# Nanobody variants against an Actinomyces NUDIX hydrolase

The target was a NUDIX hydrolase from Actinomyces, or possibly one domain of it.

Target sequence: MSAHNWPRDAEGIPHRRAARVILFDEEDRVLLVRGHDADNPERSWWFTVGGGIEDGENARQCASRELFEETGIRLAPELLIGPIARRRAVFDFETVLARQDEEIFYARTHRQQLSDSRWTEEEQRVIDEYRWWDIHDFEAQSNDYEFYPTQLIELIRVCLDGWDGRTLVVE

Starting nanobody, numbered sequentially along the chain: QVQLVESGGGLVQAGGSLRLSCAASGFTSSYGIMAWYRQAPGKEREWVAAIHLYDGSTKYADSVKGRFTISRDNAKNTVYLQMNSLKPEDTAVYYCYVQGRRVYWGQGTQVTVSA

Predicted complex (target, then binder):
């Protein structure tokens, strides 16, 4: 992953707004993405579907658009639940420090074949795989992986238990 | 076992009104989303309106804003779609949709709007 083209804040640090989706299938598996640092391919981590908010769209529209672009799954923005969390992320990439303000939503769908036909050139370079994880398997192996947000497993449990309407702050 | 049963469809002249109902038997969640989709012949199924169950907030597709109202009877686990100022282009099969622990679809009810 890289932030070379992001707008820069007053400190000169790349800084963008983003939206994310924690997506579940009918068997309560969660769709996660594994990607690597563009400048250090040996460093990889798991994270959620999503990306940068574009001009003229809100966070829900962004999350819906990114889900479609990354996976081929169509889900109206209005059918995303949340935001269940907000995150002020600091990315310590190999060659750049970057900031991302995220809004995180969740939704349920049926399990379906994913499409990479709309991936950007950057996504093709840094994304390693998409996987529908059983959460118990992911949690049992979580010490073996870097993943974000650091409260990802807690957020997944909030979703599975039924979100109570309170937006959490996560890292 | 969740089952969604739509009712209230029918034939109506343009400018008229209909009220659709969707009874969600077996659904016990107080969270998630209830919504309506529709599908005209030869078209993809499209989202129409949604109500978020936690806070009761409502959302509408641009094509129906100001004409359709989604609501819920909390006691009966039933969602309604009040459709006013109907147009021929509103002709479609209307489907109830629930996003709770899983996604559920109803069987659909036909709405036909004649010129």
């Amino acid at each position: 992953m890289s932030a070379h083209n992001w707008p820069r804040d007053a400190e000169g640090i790349p800084h963008r707004r983003a939206a994310r989706v924690i997506l579940f299938d009918e068997e309560d598996r969660v769709l996660l993405v594994r990607g690597h640092d563009a400048d250090n391919p040996e460093r990889s981590w798991w994270f959620t579907v999503g990306g940068g908010i574009e001009d003229g769209e809100n966070a829900r529209q962004c999350a819906s658009r990114e889900l479609f672009e990354e996976t081929g799954i169509r889900l109206a923005p209005e059918l995303l639940i949340g935001p269940i969390a907000r995150r002020r992320a600091v990315f310590d990439f190999e060659t750049v420090l970057a900031r991302q303000d995220e809004e995180i939503f969740y939704a349920r769908t049926h399990r379906q074949q994913l499409s990479d036909s709309r991936w950007t050139e950057e996504e093709q370079r840094v994304i390693d795989e998409y996987r529908w994880w059983d959460i118990h398997d992911f949690e049992a192996q979580s010490n073996d992986y870097e993943f974000y947000p650091t409260q990802l497993i807690e957020l997944i449990r909030v979703c599975l238990d039924g979100w109570d309407g309170r937006t959490l702050v996560v890292e | 076992q969740v089952q969604l049963v739509e009712s209230g469809g029918g034939l109506v002249q343009a400018g008229g009104s209909l009220r659709l109902s969707c009874a969600a038997s077996g659904f016990t969640s107080s969270y998630g989303i209830m919504a309506w989709y529709r599908q005209a012949p030869g078209k993809e199924r499209e989202w129409v309106a949604a109500i978020h169950l936690y806070d009761g907030s409502t959302k509408y597709a641009d094509s129906v804003k100001g004409r359709f109202t989604i609501s819920r009877d909390n006691a009966k686990n039933t969602v309604y779609l009040q459709m006013n100022s109907l147009k021929p282009e509103d002709t479609a099969v209307y489907y109830c949709y629930v996003q709770g622990r899983r996604v559920y679809w109803g069987q659909g009810t036909q709405v036909t709007v004649s010129a």

All structures and binding outcomes here were predicted computationally, and none was measured in an experiment.

## The Leu79 and Ile81 patch

The first variant combined I33Y in CDR1 with Q99Y in CDR3, and it ranked far below the starting design. The binder's Ile33 had rested against target Leu79 and Ile81. Its Gln99 had hydrogen-bonded to the backbone of target Leu79 and Arg108 while lying against Ala107 and Arg108. The variant could not be placed reliably. The rings may have crowded the interface, but their effects could not be separated.

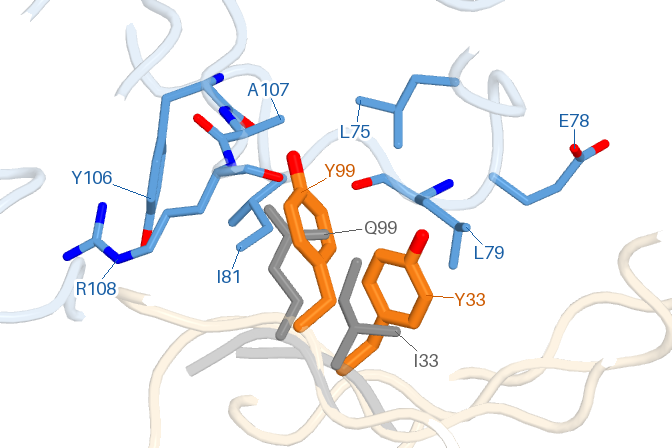
I33Y and Q99Y are overlaid on the earlier pose near target Leu79, Ile81 and Arg108, with old side chains gray, new ones orange and target residues blue. Dashes in these pictures mark polar contacts in a single prediction; the description keeps to bonds found in a majority of the models.

Pairing I33W with A50R in CDR2 was strongly disfavored by the calculation. The binder's Ala50 had only grazed target Leu79, which Ile33 also touched, so both changes added bulk beside the same leucine, and one added charge. No dependable binding geometry emerged, and the starting design remained the incumbent.

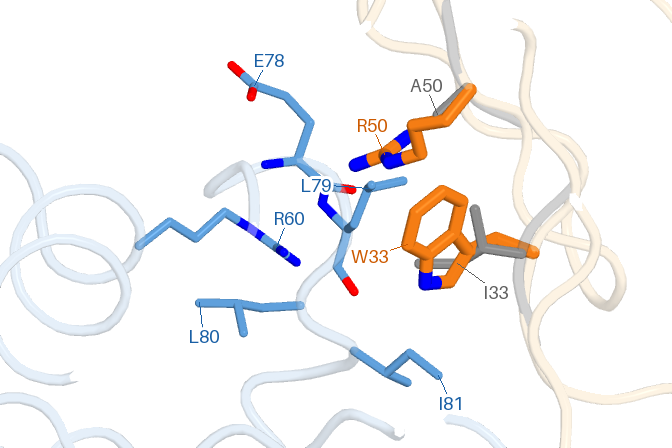
I33W and A50R are overlaid on the earlier pose near target Glu78, Leu79 and Ile81.

## The Arg108 strand and the Glu78 helix

G100S, in CDR3, ranked higher and became the incumbent. The binder's Gly100 had hydrogen-bonded through its backbone to target Arg108, and serine kept that bond, so the contacts did not explain the gain. Serine allows fewer backbone conformations than glycine and may have steadied the loop.

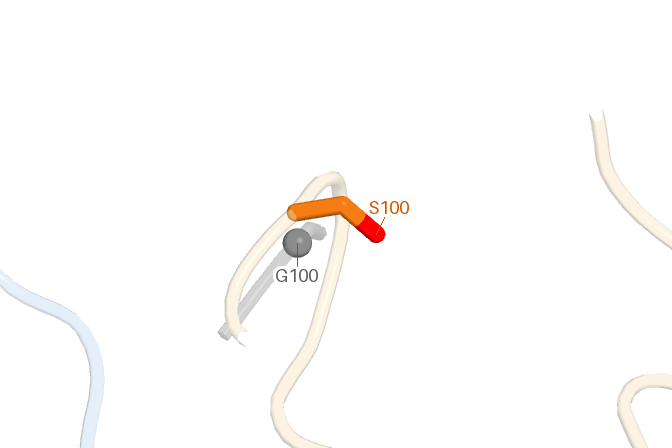
G100S is shown with no target residue close enough to be drawn.

With G32A in CDR1 and R101Y in CDR3, predicted affinity was much lower. The binder's Gly32 had lightly brushed target Ile81, and Arg101 had made a backbone hydrogen bond to target Arg108. The variant's position on the target was uncertain. Tyrosine could in principle make the same backbone bond, so the trouble may have been its ring, the lost charge or the added methyl at position 32.

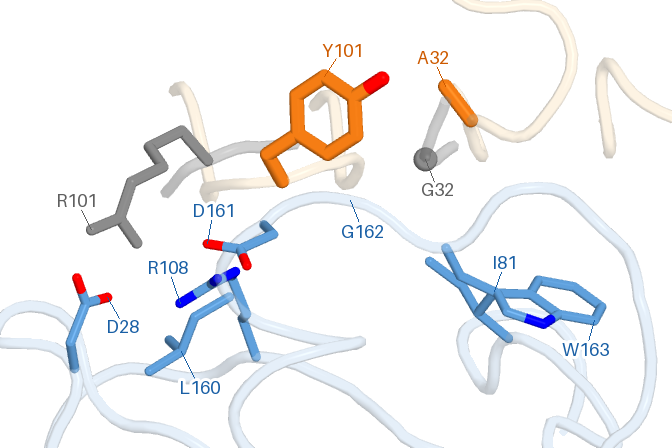
R101Y and G32A are shown with target Asp28, Ile81, Arg108 and Leu160 to Trp163.

A variant carrying K59V in CDR2 and Y97H in CDR3 was far inferior by the score. The binder's Lys59 had lain against target Glu78, and Tyr97 against the neighboring Leu79. No trustworthy complex was predicted. Valine removed a positive charge beside an acidic residue, and histidine offered the leucine a smaller, more polar ring; either could have been costly.

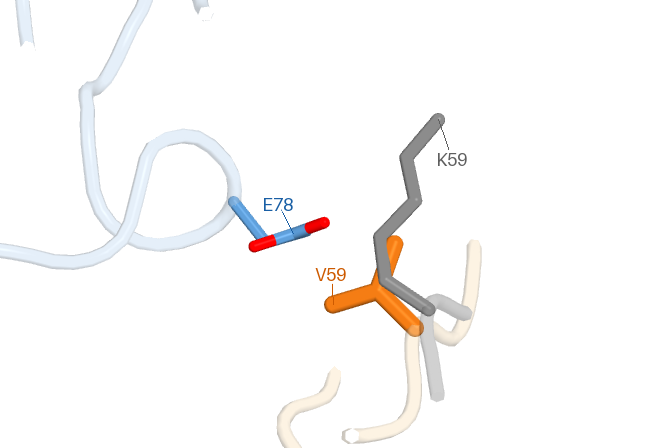
K59V is shown beside target Glu78.

I33N on its own ranked far below the incumbent. The binder's isoleucine had given target Leu79 and Ile81 a hydrophobic partner, and with asparagine no reliable arrangement was found. Because the two side chains are similar in size, the likely problem was a polar amide facing a surface poorly equipped to hydrogen-bond with it.

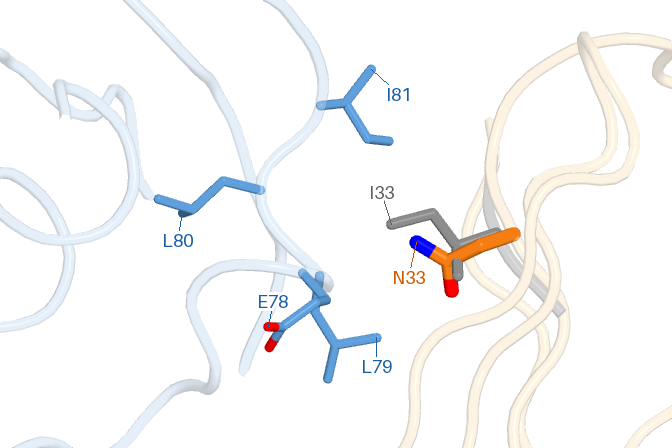
I33N is shown with target Glu78, Leu79, Leu80 and Ile81.

## The loop from Gly162 to Gly165

The calculation strongly disfavored Y54M, in CDR2. The binder's Tyr54 had rested on target Gly165, where the absence of a side chain lets a partner approach the backbone closely. The methionine variant could not be positioned with confidence, which suggested that hydrophobicity alone was insufficient here.

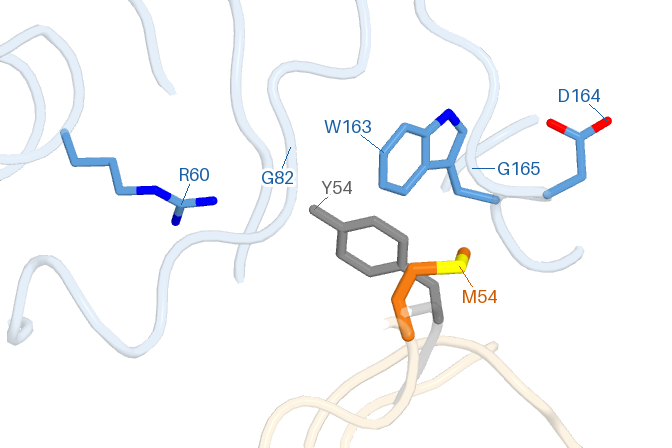
Y54M is shown with target Arg60, Gly82 and Trp163 to Gly165.

Y54Q also gave a much lower predicted affinity. Glutamine could have offered hydrogen bonds to the loop backbone in place of the tyrosine's contact with target Gly165, but no credible binding mode appeared. It differs from methionine in polarity yet shares its length and flexibility, making those the more plausible liabilities.

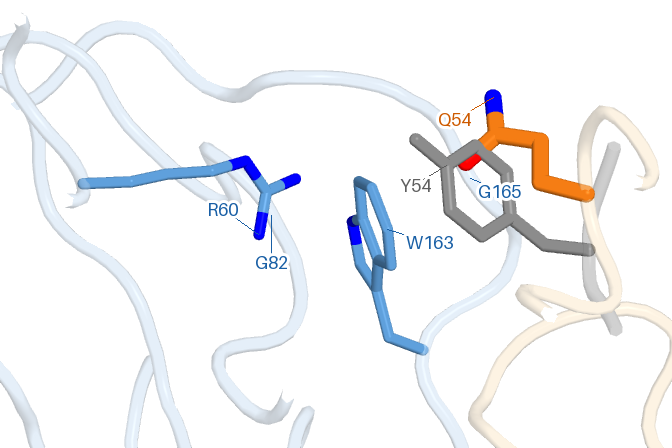
Y54Q is shown with target Arg60, Gly82, Trp163 and Gly165.

Y54F together with V103I in CDR3 ranked lower, though by less than the previous two variants. The binder's Phe54 still met target Gly165, and Ile103 added target Thr109 to the valine's contact with Arg108. However, binder Gln99 lost its hydrogen bond to the target Leu79 backbone and its contact with Ala107. Those losses may have outweighed the addition, although neither change could be singled out.

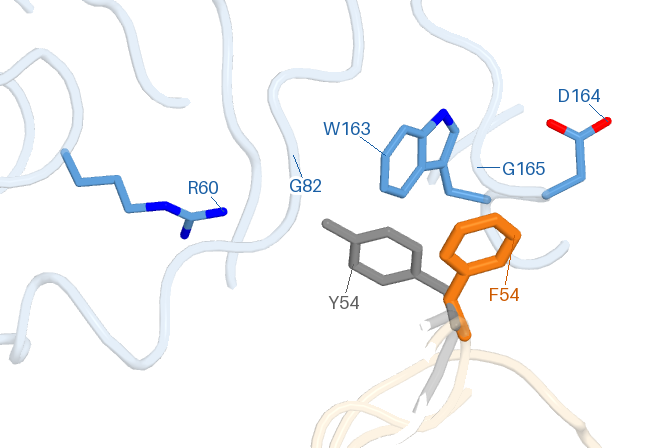
Y54F is shown with target Arg60, Gly82 and Trp163 to Gly165.

Y31F, in CDR1, was superior by the score and joined G100S in the incumbent. Both the old and new rings lay against target Gly162, so the contacts offered no clear explanation. Possibly the tyrosine hydroxyl had been partly shielded from water without gaining a partner, a cost that phenylalanine would avoid.

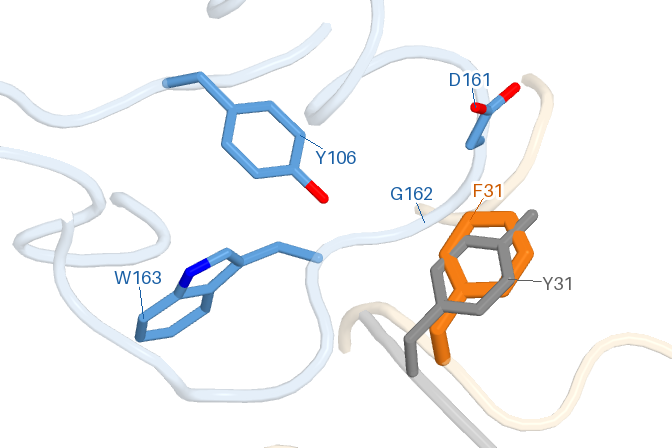
Y31F is shown with target Tyr106, Asp161, Gly162 and Trp163.

Y54R ranked far lower than this new incumbent, in which binder Tyr54 touched target Trp163 as well as Gly165. With arginine, the prediction did not settle on a reliable complex. This was another long, flexible side chain at position 54, and its positive charge apparently did not compensate, despite the nearby target Asp164.

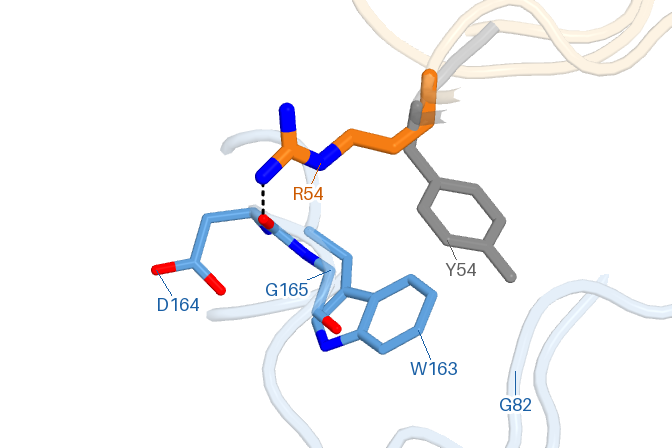
Y54R is shown with target Gly82, Trp163, Asp164 and Gly165.

Combining Y54R with V103L was likewise heavily disfavored. This time the contacts could be read: binder Arg54 hydrogen-bonded to the backbone of target Trp163 and lay against Asp164 and Gly165. Binder Leu103 reached target Thr109 and His110 in addition to Arg108. These contacts did not account for the poor result, a reminder that touching more of the target need not raise predicted affinity.

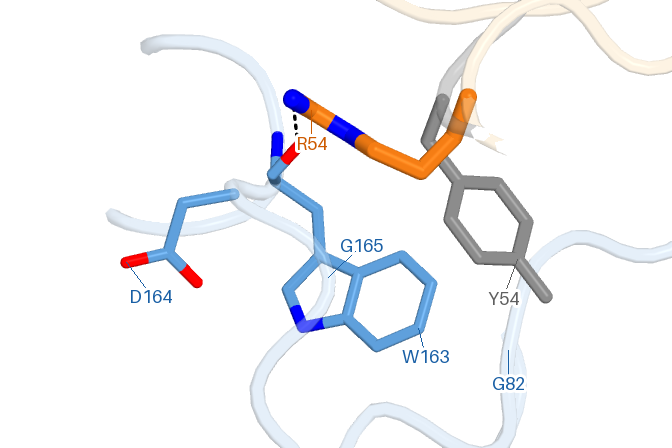
Y54R is shown as modelled in the paired variant, with target Gly82 and Trp163 to Gly165.

## The hydrophobic patch and its surroundings

Predicted affinity was far lower with I33F. Phenylalanine preserved the hydrophobic character that binder Ile33 had presented to target Leu79 and Ile81, yet the variant could not be placed dependably. This single change suggested that a ring was too bulky here, consistent with the earlier tyrosine and tryptophan variants.

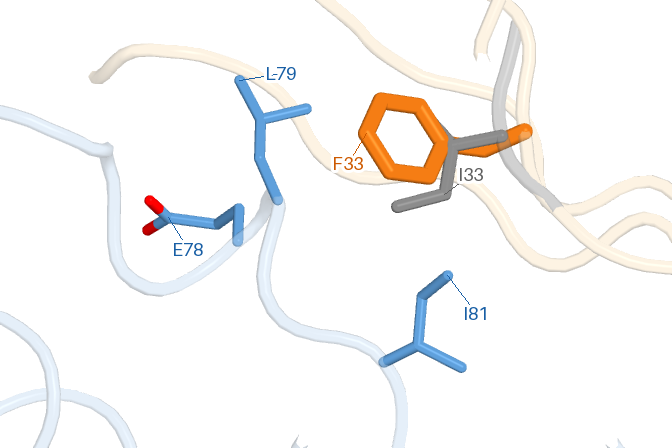
I33F is overlaid on the earlier pose beside target Glu78, Leu79 and Ile81.

I33V with R102K in CDR3 was favored by the calculation, and both changes entered the incumbent. The binder's Val33 still touched target Leu79 and Ile81. Lys102 kept the arginine's hydrogen bond to the target Glu26 backbone and formed a salt bridge with Asp28, although it approached the like-charged Arg108. Elsewhere, binder Gln99 gained contact with target Ile81, and binder Arg101 hydrogen-bonded to the target Leu160 backbone. The smaller valine may have let CDR3 settle closer, but the salt bridge could equally have explained the gain.

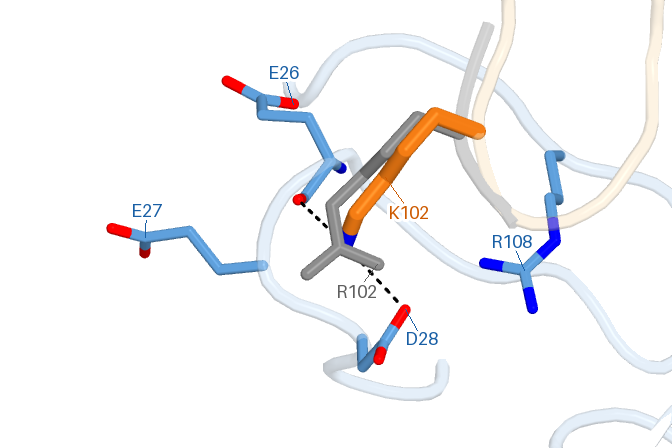
R102K is shown with target Glu26, Glu27, Asp28 and Arg108.

Y54T with Y97F ranked higher still, and both were carried forward. The binder's Thr54 kept the contacts with target Trp163 and Gly165, while Phe97 only skimmed Leu79, which the tyrosine had met more fully. Binder Phe31 gained target Tyr106 and Trp163, and binder His52 gained target Leu79. Binder Lys59 no longer sat near the like-charged target Arg60. In exchange, binder Val33 lost target Leu79, and binder Ser100 lost its backbone bond to target Arg108. A compact threonine may have permitted a better overall fit, though neither change was tested alone.

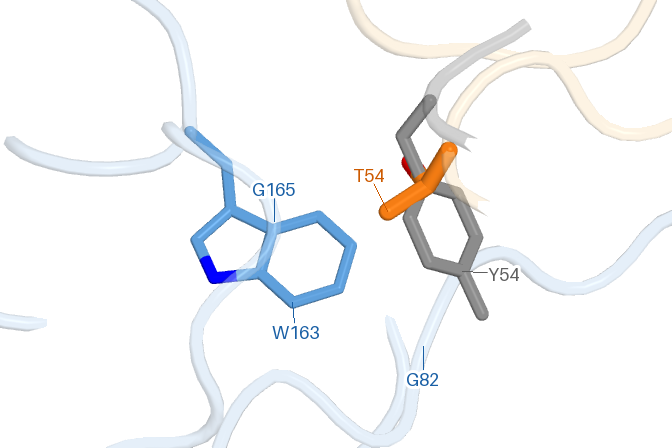
Y54T is shown with target Gly82, Trp163 and Gly165.

Q99D was far inferior by the score. The binder's Gln99 had bridged the target Leu79 and Arg108 backbones with hydrogen bonds while touching Ile81, Ala107 and Arg108. The aspartate variant yielded no reliable complex. Aspartate is shorter, lacks the amide's hydrogen-bond donor and is costly to bury, so it probably could not maintain that bridge.

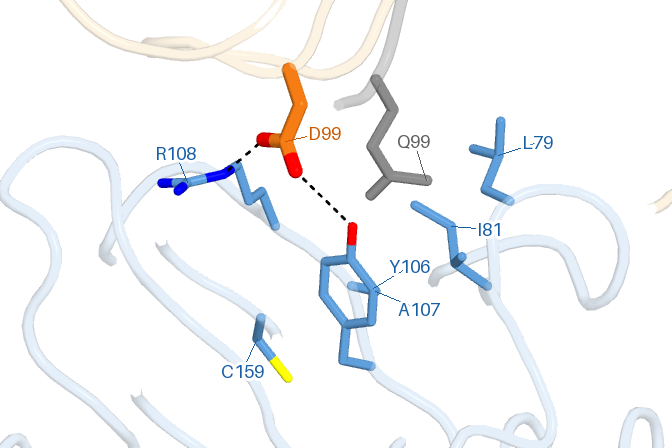
Q99D is shown with target Leu79, Ile81, Tyr106 to Arg108 and Cys159.

## The whole interface

The best design carried Y31F, I33V, Y54T, Y97F, G100S and R102K. It ranked far above the starting nanobody, and its interface was predicted with confidence.

Final sequence: QVQLVESGGGLVQAGGSLRLSCAASGFTSSFGVMAWYRQAPGKEREWVAAIHLTDGSTKYADSVKGRFTISRDNAKNTVYLQMNSLKPEDTAVYYCFVQSRKVYWGQGTQVTVSA

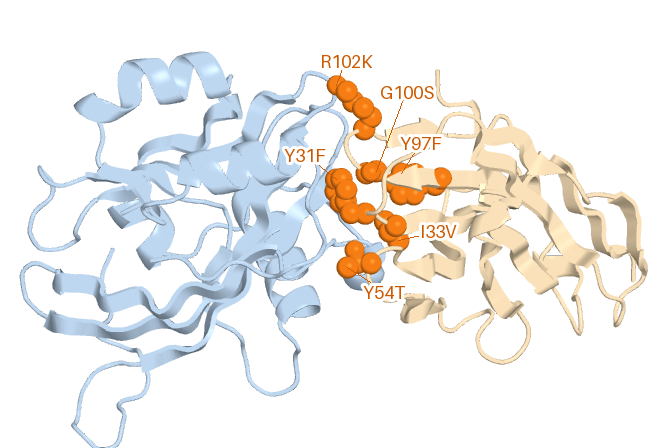
The final complex is shown with the target pale blue, the binder pale orange and the side chains that differ from the start as orange spheres.

The predictions favored hydrophobic cover for target Leu79 and Ile81. The binder's framework Tyr37 and Trp47, together with His52, covered the leucine, while a small, branched, nonpolar residue at position 33 met the isoleucine. Beside them, target Glu78 was touched by binder Trp47 and Lys59 and offered its backbone to His52.

Along the target's Arg108 strand, the calculation favored glutamine at binder position 99, linking the Leu79 and Arg108 backbones. Binder Ser100 and Arg101 made backbone hydrogen bonds to target Tyr106 and Arg108, respectively, and binder Val103 rested against Arg108. At the edge, binder Lys102 supplied a positive partner for target Asp28. The target's Gly162 to Gly165 loop was best matched by a nonpolar ring at binder position 31 and, alongside Phe97, a compact threonine at 54.

The predictions argued against rings or a polar amide at binder position 33, long flexible side chains at 54 and aspartate at 99. Larger side chains at 103 appeared only in lower-ranked pairs, so the case against them remained weaker.